The target is a carboxypeptidase regulatory-like domain-containing protein from a Deltaproteobacteria bacterium.

Target sequence: MSFARLLAPLALLSAFTACFEKEVGCDDYAAASVQLALVNEAGDPVSGASVIATTEDGDIVCEDWDSSGVYTCGYEVSGLFVITIEAEGYDPLELELEVGLTDDECHVETVQATVVLIAPAP

Starting nanobody, numbered sequentially along its chain: QVQLQESGGGLVQAGGSLRLSCAASGRTSSINHMAWFRQTPGKEREFVAAISLEGYVTLYADSVKGRLTISRGNAKNTVSLQMNVLKPDDTAVYYCAAQSTINRKYADYWGQGTQVTVSS

Modelled complex:
Amino acid sequence: MSFARLLAPLALLSAFTACFEKEVGCDDYAAASVQLALVNEAGDPVSGASVIATTEDGDIVCEDWDSSGVYTCGYEVSGLFVITIEAEGYDPLELELEVGLTDDECHVETVQATVVLIAPAP
Amino acid sequence: QVQLQESGGGLVQAGGSLRLSCAASGRTSSINHMAWFRQTPGKEREFVAAISLEGYVTLYADSVKGRLTISRGNAKNTVSLQMNVLKPDDTAVYYCAAQSTINRKYADYWGQGTQVTVSS
């Protein structure tokens, strides 16, 4: 994929057009595929959970790097995600979501979701 | 087959509120999520919000966070969209959708849509 220049005057390009030219290329930013905010029933963030996303390309460990309760599952991976969430003191949960691409197909459209974890009954 | 019926659309002044509702009927065992999309003339249908049928997983488009709230309805297989602080830009046909998998572009089933018009 070529990174095209802007629509500068192509007066030097003769009557032959467009067969070879590539336009604006993708930027090099990497978009997160999925971000999950895990909260309990009181709305408090839940850190320390095991969050695993299974995709066609394999399993991804979703990371909560700053212990904020927000888990990031991969970068620029599209398609079906089956995500399993296990956290001490809460019922396990599984969800499925589809990650698509932006209109120009340069990046995934990040899926951001909030998940409420439920403590088991006594 | 799943049938979706929206209700609650109408005309409202900017800054006002509306509550949309949608009920799913038919062979609903194959759906796990319900969602709202909207479309203005000349534009592609855009995702608004989705919720799992158990009510524990929600997601929103950035353009509506804090103003629109999706929730489960009182009856089985129903959802609502509470729309607050409405802007003229929220004017659109709002579609209820049913999904087996959360998807921000497509759904397995669609309602016929309900018009929301926000006057300035």

All structures and binding effects described here are computed predictions, not laboratory measurements.

The first candidate changes the binder's T to E at position 101 and N to I at position 103, both in CDR3, and the modelled interaction gets much weaker. In the starting binder, T101 hydrogen-bonds to target E96 and rests against E96 and L97, while N103 lies against target E98. The edited binder cannot be placed reliably. Repulsion between the new glutamate and target E96 is plausible, but the two edits cannot be separated. The starting nanobody remains the working design.

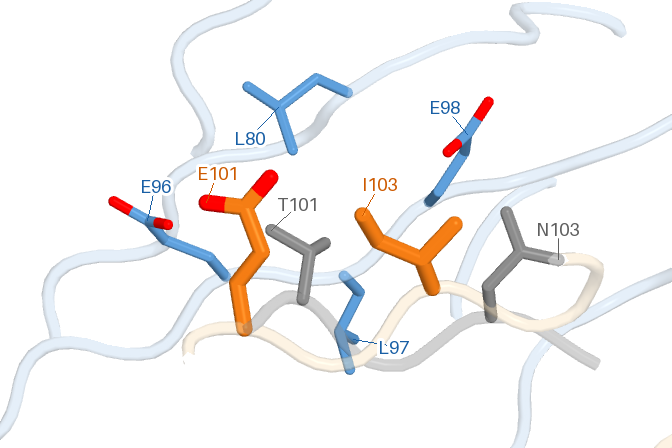
T to E at position 101 and N to I at position 103, with old side chains in gray, new ones in orange and target L80, E96, L97 and E98 in blue. The close-ups each come from a single predicted structure, whose polar contacts are dashed; only those that persist from model to model count as bonds in the text.

Changing N to R at position 103 alone is predicted to diminish binding. The arginine keeps the asparagine's contact with target E98 and adds a salt bridge to it. That looks favorable, so the contacts do not explain the result, and the edit is set aside.

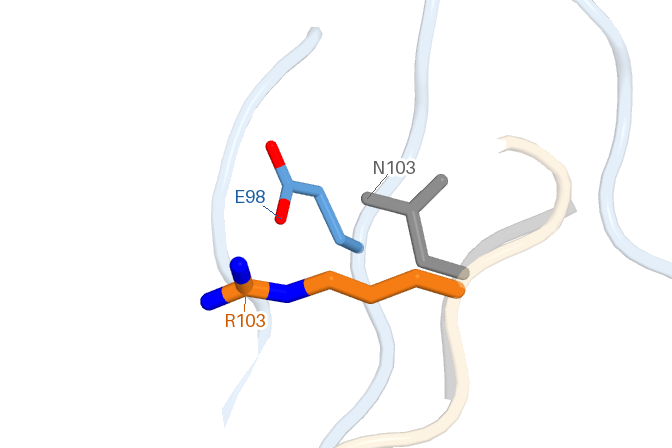
N to R at position 103, with target E98.

With Y to L at position 56, in CDR2, the modelled interaction gets much stronger. Like the tyrosine, the leucine makes a backbone hydrogen bond with target V116 and sits against V116 and I118, but it also reaches target L93. A branched, nonpolar side chain probably fits this aliphatic patch better than a flat ring with a hydroxyl. The gain comes even though binder R104 loses its hydrogen bond to the backbone of target T110. This candidate becomes the working design.

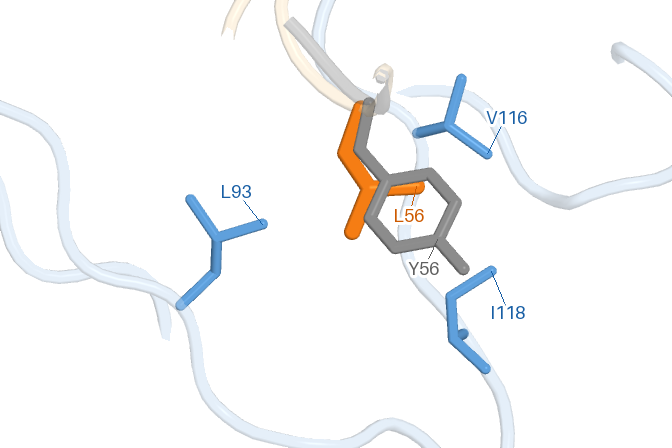
Y to L at position 56, with target L93, V116 and I118.

The next candidate combines I to F at position 102 with N to R at position 103 and is predicted to boost binding. Binder F102 retains the isoleucine's contact with target L97 and its backbone hydrogen bond with E98, and extends to target V111. Binder R103 again forms a salt bridge with E98. Elsewhere, binder V57 gains contact with target L95, and binder R104 meets target E109 and recovers its bond to T110. Since the arginine alone is unfavorable in the starting nanobody, the ring's broader hydrophobic contact is the likelier cause, though it is not tested separately. Both edits are carried forward.

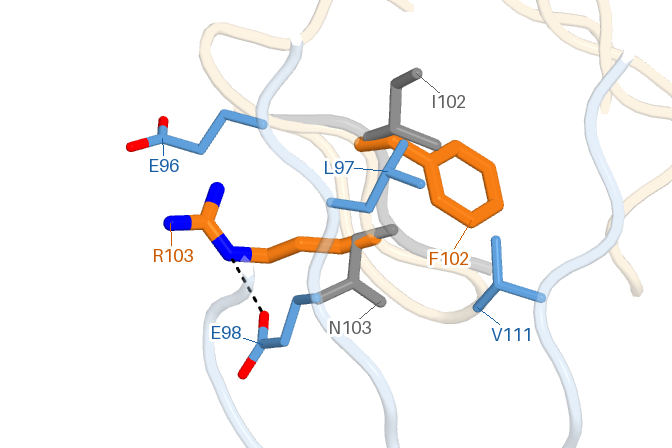
I to F at position 102 and N to R at position 103, with target E96, L97, E98 and V111.

Pairing L to G at position 56 with T to V at position 101 makes the modelled interaction much weaker. Binder V101 stays against target E96 and L97 without the threonine's hydrogen bond, while G56 keeps none of the leucine's contacts. The binder shifts and picks up other contacts, but its T58 and K65 lose their hydrogen bonds to target T114 and Q112, respectively. This suggests that the side chain at 56 helps hold CDR2 in register along the target strand. Neither edit is kept.

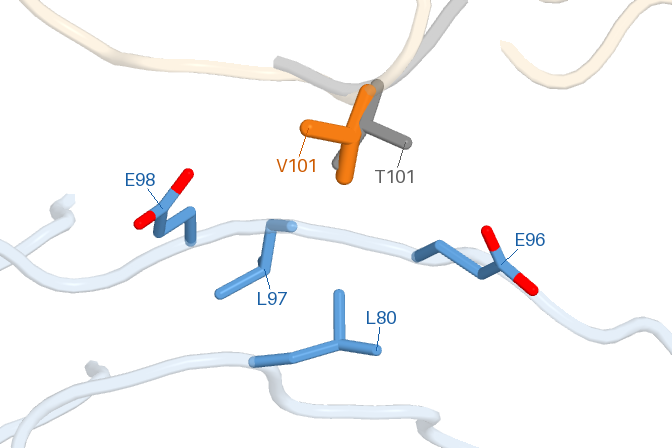
T to V at position 101, with target L80, E96, L97 and E98.

Three CDR3 edits, T to V at position 101, K to R at position 105 and Y to T at position 106, are together predicted to boost binding. Binder V101 gives up the hydrogen bond to target E96 but adds nonpolar contact with target L80. Where the lysine forms a salt bridge with target D103, the arginine pairs with both D103 and E109, perhaps thanks to its broader charged group. Neither residue at binder position 106 touches the target consistently. No single edit can be credited, and all three enter the working design.

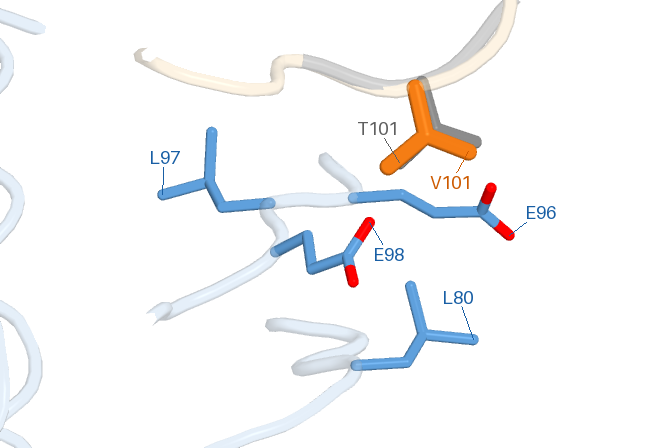
T to V at position 101, shown beside target L80, E96, L97 and E98.

After S to G at position 30, L to G at position 56 and R to S at position 103, the modelled interaction is far weaker. Binder S30, in CDR1, has no lasting target contact to lose. The other edits remove the leucine from target L93, V116 and I118, and the positive charge beside target E98. No dependable bound arrangement emerges, so blaming those losses is an inference. The working design stands.

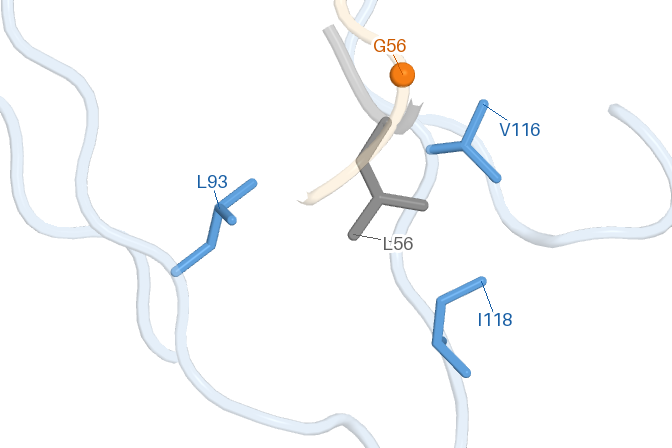
L to G at position 56, with target L93, V116 and I118.

A single edit, F to N at position 102, is predicted to diminish binding sharply. The phenylalanine covers target L97 and V111, and with asparagine there the binder's placement becomes uncertain. A small polar amide is probably a poor partner for these nonpolar side chains, so the working design keeps F102.

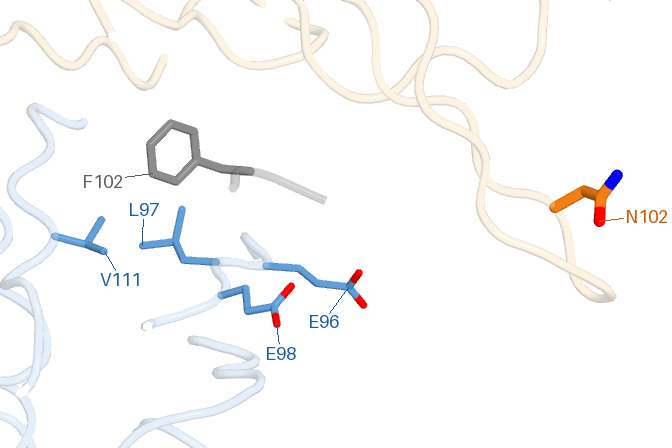
F to N at position 102, with the variant laid onto the earlier design's pose beside target E96, L97, E98 and V111.

The candidate with L to Q at position 59, R to K at position 103 and R to N at position 105 has a much weaker modelled interaction. Binder Q59 still touches target A113, and binder K103 preserves the salt bridge with target E98. Binder N105, however, loses the salt bridges to target D103 and E109 and only grazes the latter, while binder V57 parts from target L95. The missing charge is a likely cause, though a more polar residue at 59 may contribute. The edits are dropped.

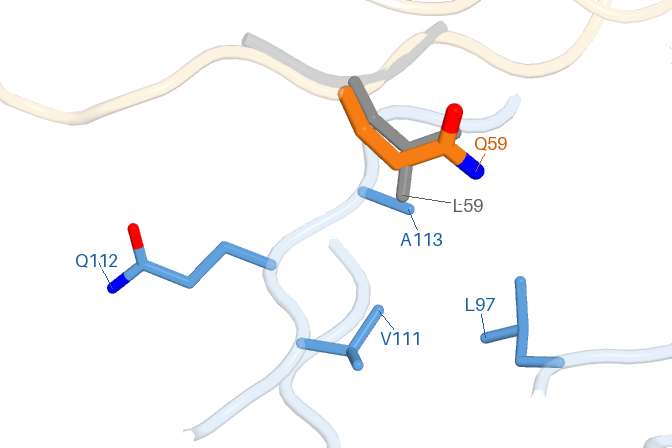
L to Q at position 59, with target L97, V111, Q112 and A113.

Combining L to G at position 56, R to E at position 104 and R to K at position 105 is predicted to diminish binding greatly. Binder G56 again disengages, E104 trades the arginine's contact with target E109 for a hydrogen bond to the backbone of target Q112, and binder K105 pairs with E109 but not D103. The binder slides so that its Y60 replaces T58 as the backbone partner of target T114. The slip echoes the earlier one with glycine at 56, though the other edits may share the cost. None is retained.

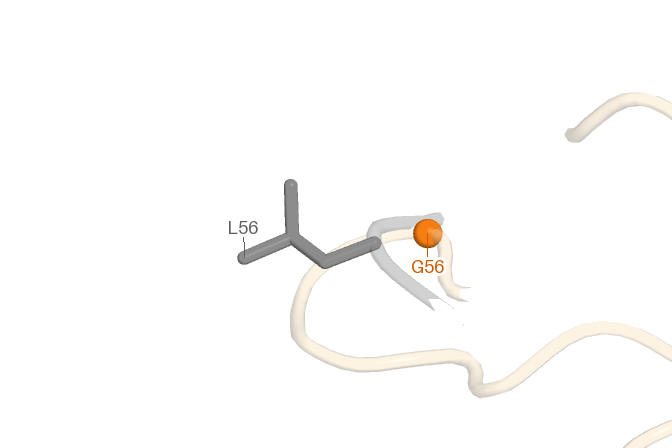
L to G at position 56, with the old binder laid onto the new pose and no target residue near enough to draw.

With R to N at position 104 alone, the modelled interaction gets weaker. The arginine lies against target E109, whereas the shorter asparagine only brushes E109, T110 and V111. Reach, and possibly positive charge near this acidic loop, appears useful here. The working design keeps R104.

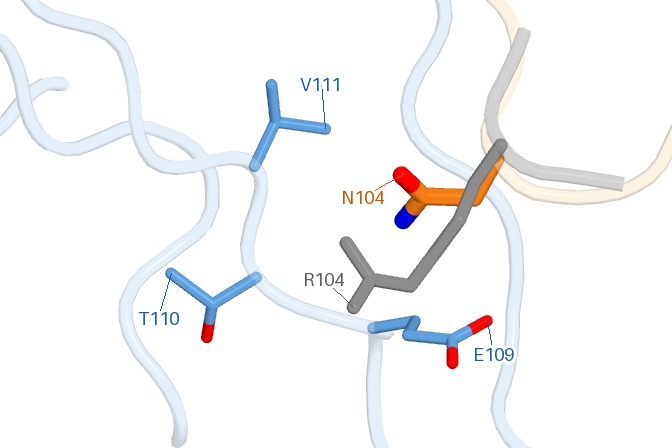
R to N at position 104, with target E109, T110 and V111.

Another candidate carries L to W at position 59, R to E at position 103 and R to K at position 105, which are predicted to diminish binding substantially. Binder W59 contacts target A113, as the leucine does. Binder K105 maintains the salt bridges to target D103 and E109 and adds a hydrogen bond to the backbone of target L101. Binder E103 stays against target E98, replacing a salt bridge with neighboring negative charges. That repulsion is the most evident liability, although the tryptophan's bulk could also matter. The working design is unchanged.

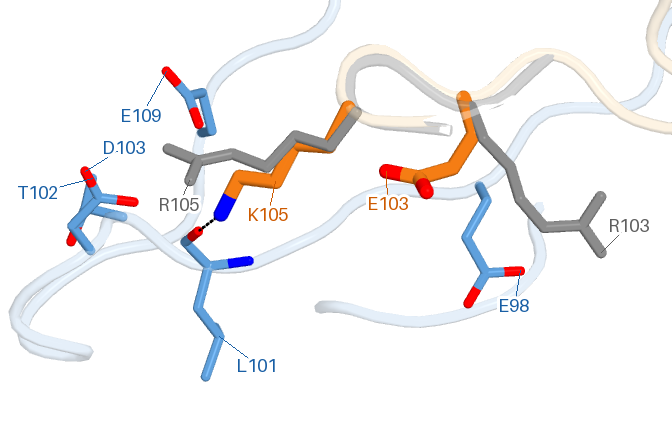
R to K at position 105 and R to E at position 103, with target E98, L101, T102, D103 and E109.

Together, L to D at position 59 and F to S at position 102 are predicted to diminish binding greatly. The leucine rests on target A113, whereas the aspartate only skims target V111, Q112 and A113. Binder S102 makes backbone hydrogen bonds with target E96 and E98 and still touches L97, but no longer reaches V111. The extra hydrogen bond apparently cannot make up for the lost nonpolar contact, though each edit's share is unknown. Neither is carried forward.

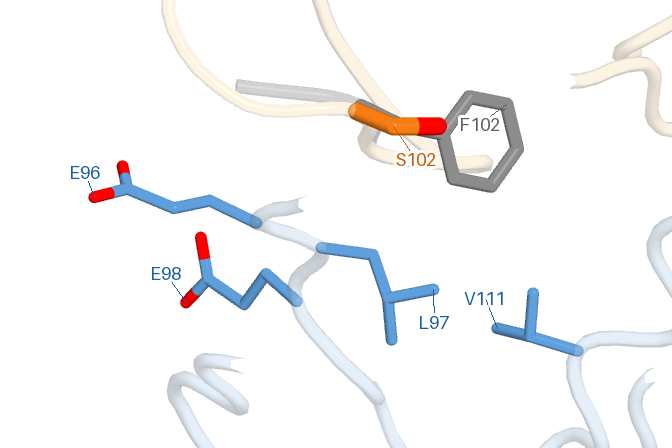
F to S at position 102, with target E96, L97, E98 and V111.

Changing L to W at position 56, V to I at position 57 and V to W at position 101 leaves the modelled interaction much weaker. Binder W56, like the original tyrosine, meets target V116 and I118 but misses L93. Binder I57 and W101 touch the same target residues as the valines they replace. Nearby, binder F102 gains a backbone hydrogen bond with target E96, but binder R103 loses its salt bridge to target E98. The added bulk may disturb the fit, though the responsible edit is unclear. The candidate is discarded.

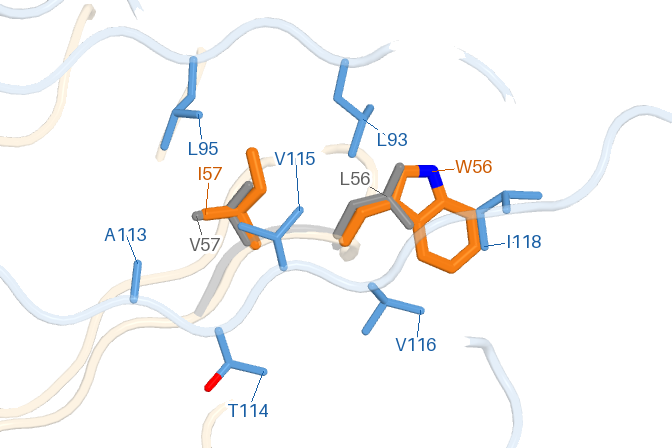
L to W at position 56 and V to I at position 57, with target L93, L95, A113, T114, V115, V116 and I118.

With V to T at position 57 and R to D at position 104, the modelled interaction gets far weaker. The valine sits against target L95 and V115, while the more polar threonine makes only glancing contact with target L93 and V115 through I118. The binder docks differently, with its D104 leaving target E109 to lie against L97 and hydrogen-bond to the backbone of E96 and E98. Repulsion from the acidic loop and poorer hydrophobic contact could both contribute. Neither edit is kept.

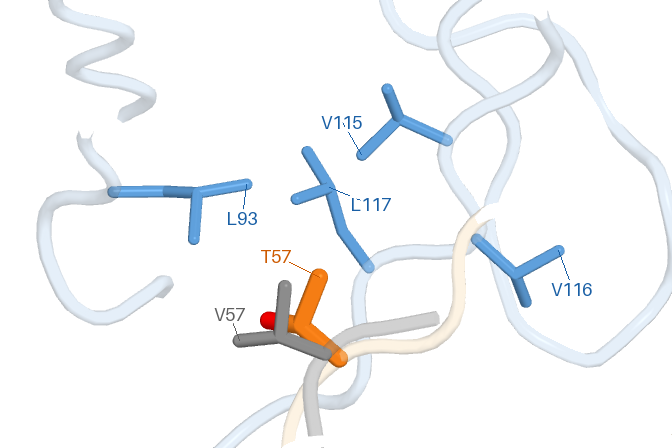
V to T at position 57, with the old binder laid onto the new pose beside target L93, V115, V116 and L117.

The best design overall is the working design from the sixth candidate, with a modelled interaction much stronger than the starting nanobody's. It differs from the start by carrying L56, V101, F102, R103, R105 and T106, and its interface is predicted with confidence.

Final sequence: QVQLQESGGGLVQAGGSLRLSCAASGRTSSINHMAWFRQTPGKEREFVAAISLEGLVTLYADSVKGRLTISRGNAKNTVSLQMNVLKPDDTAVYYCAAQSVFRRRTADYWGQGTQVTVSS

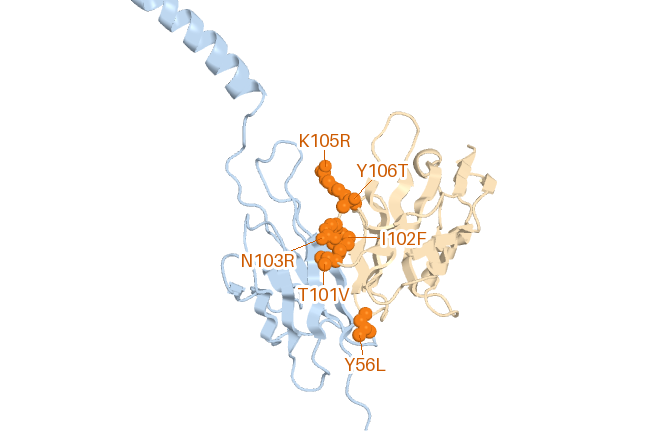
The whole final complex, with the target in pale blue, the binder in pale orange and the side chains that differ from the start as orange spheres.

The predictions favor a binder that pairs its backbone with the target's strands, through positions 56, 58 and 102, and covers the nonpolar side chains alongside. The clearest preferences are leucine at 56, against target L93, V116 and I118, and a large hydrophobic residue such as phenylalanine at 102, against target L97 and V111. Modest nonpolar side chains at 57, 59 and 101 complete this surface, though the evidence for them comes only from combined edits.

Beside the target's acidic loop, the predictions favor long, positive side chains at binder positions 104 and 105, facing target E109 and D103. Arginine at binder position 103 pairs with target E98 in the best design but is unfavorable alone, so a salt bridge does not guarantee a predicted gain. The results argue against glycine or aromatic rings at 56, small polar residues at 102 and asparagine at 104. Acidic residues at 59, 101, 103 or 104 also look worth avoiding, although each appears only alongside other edits.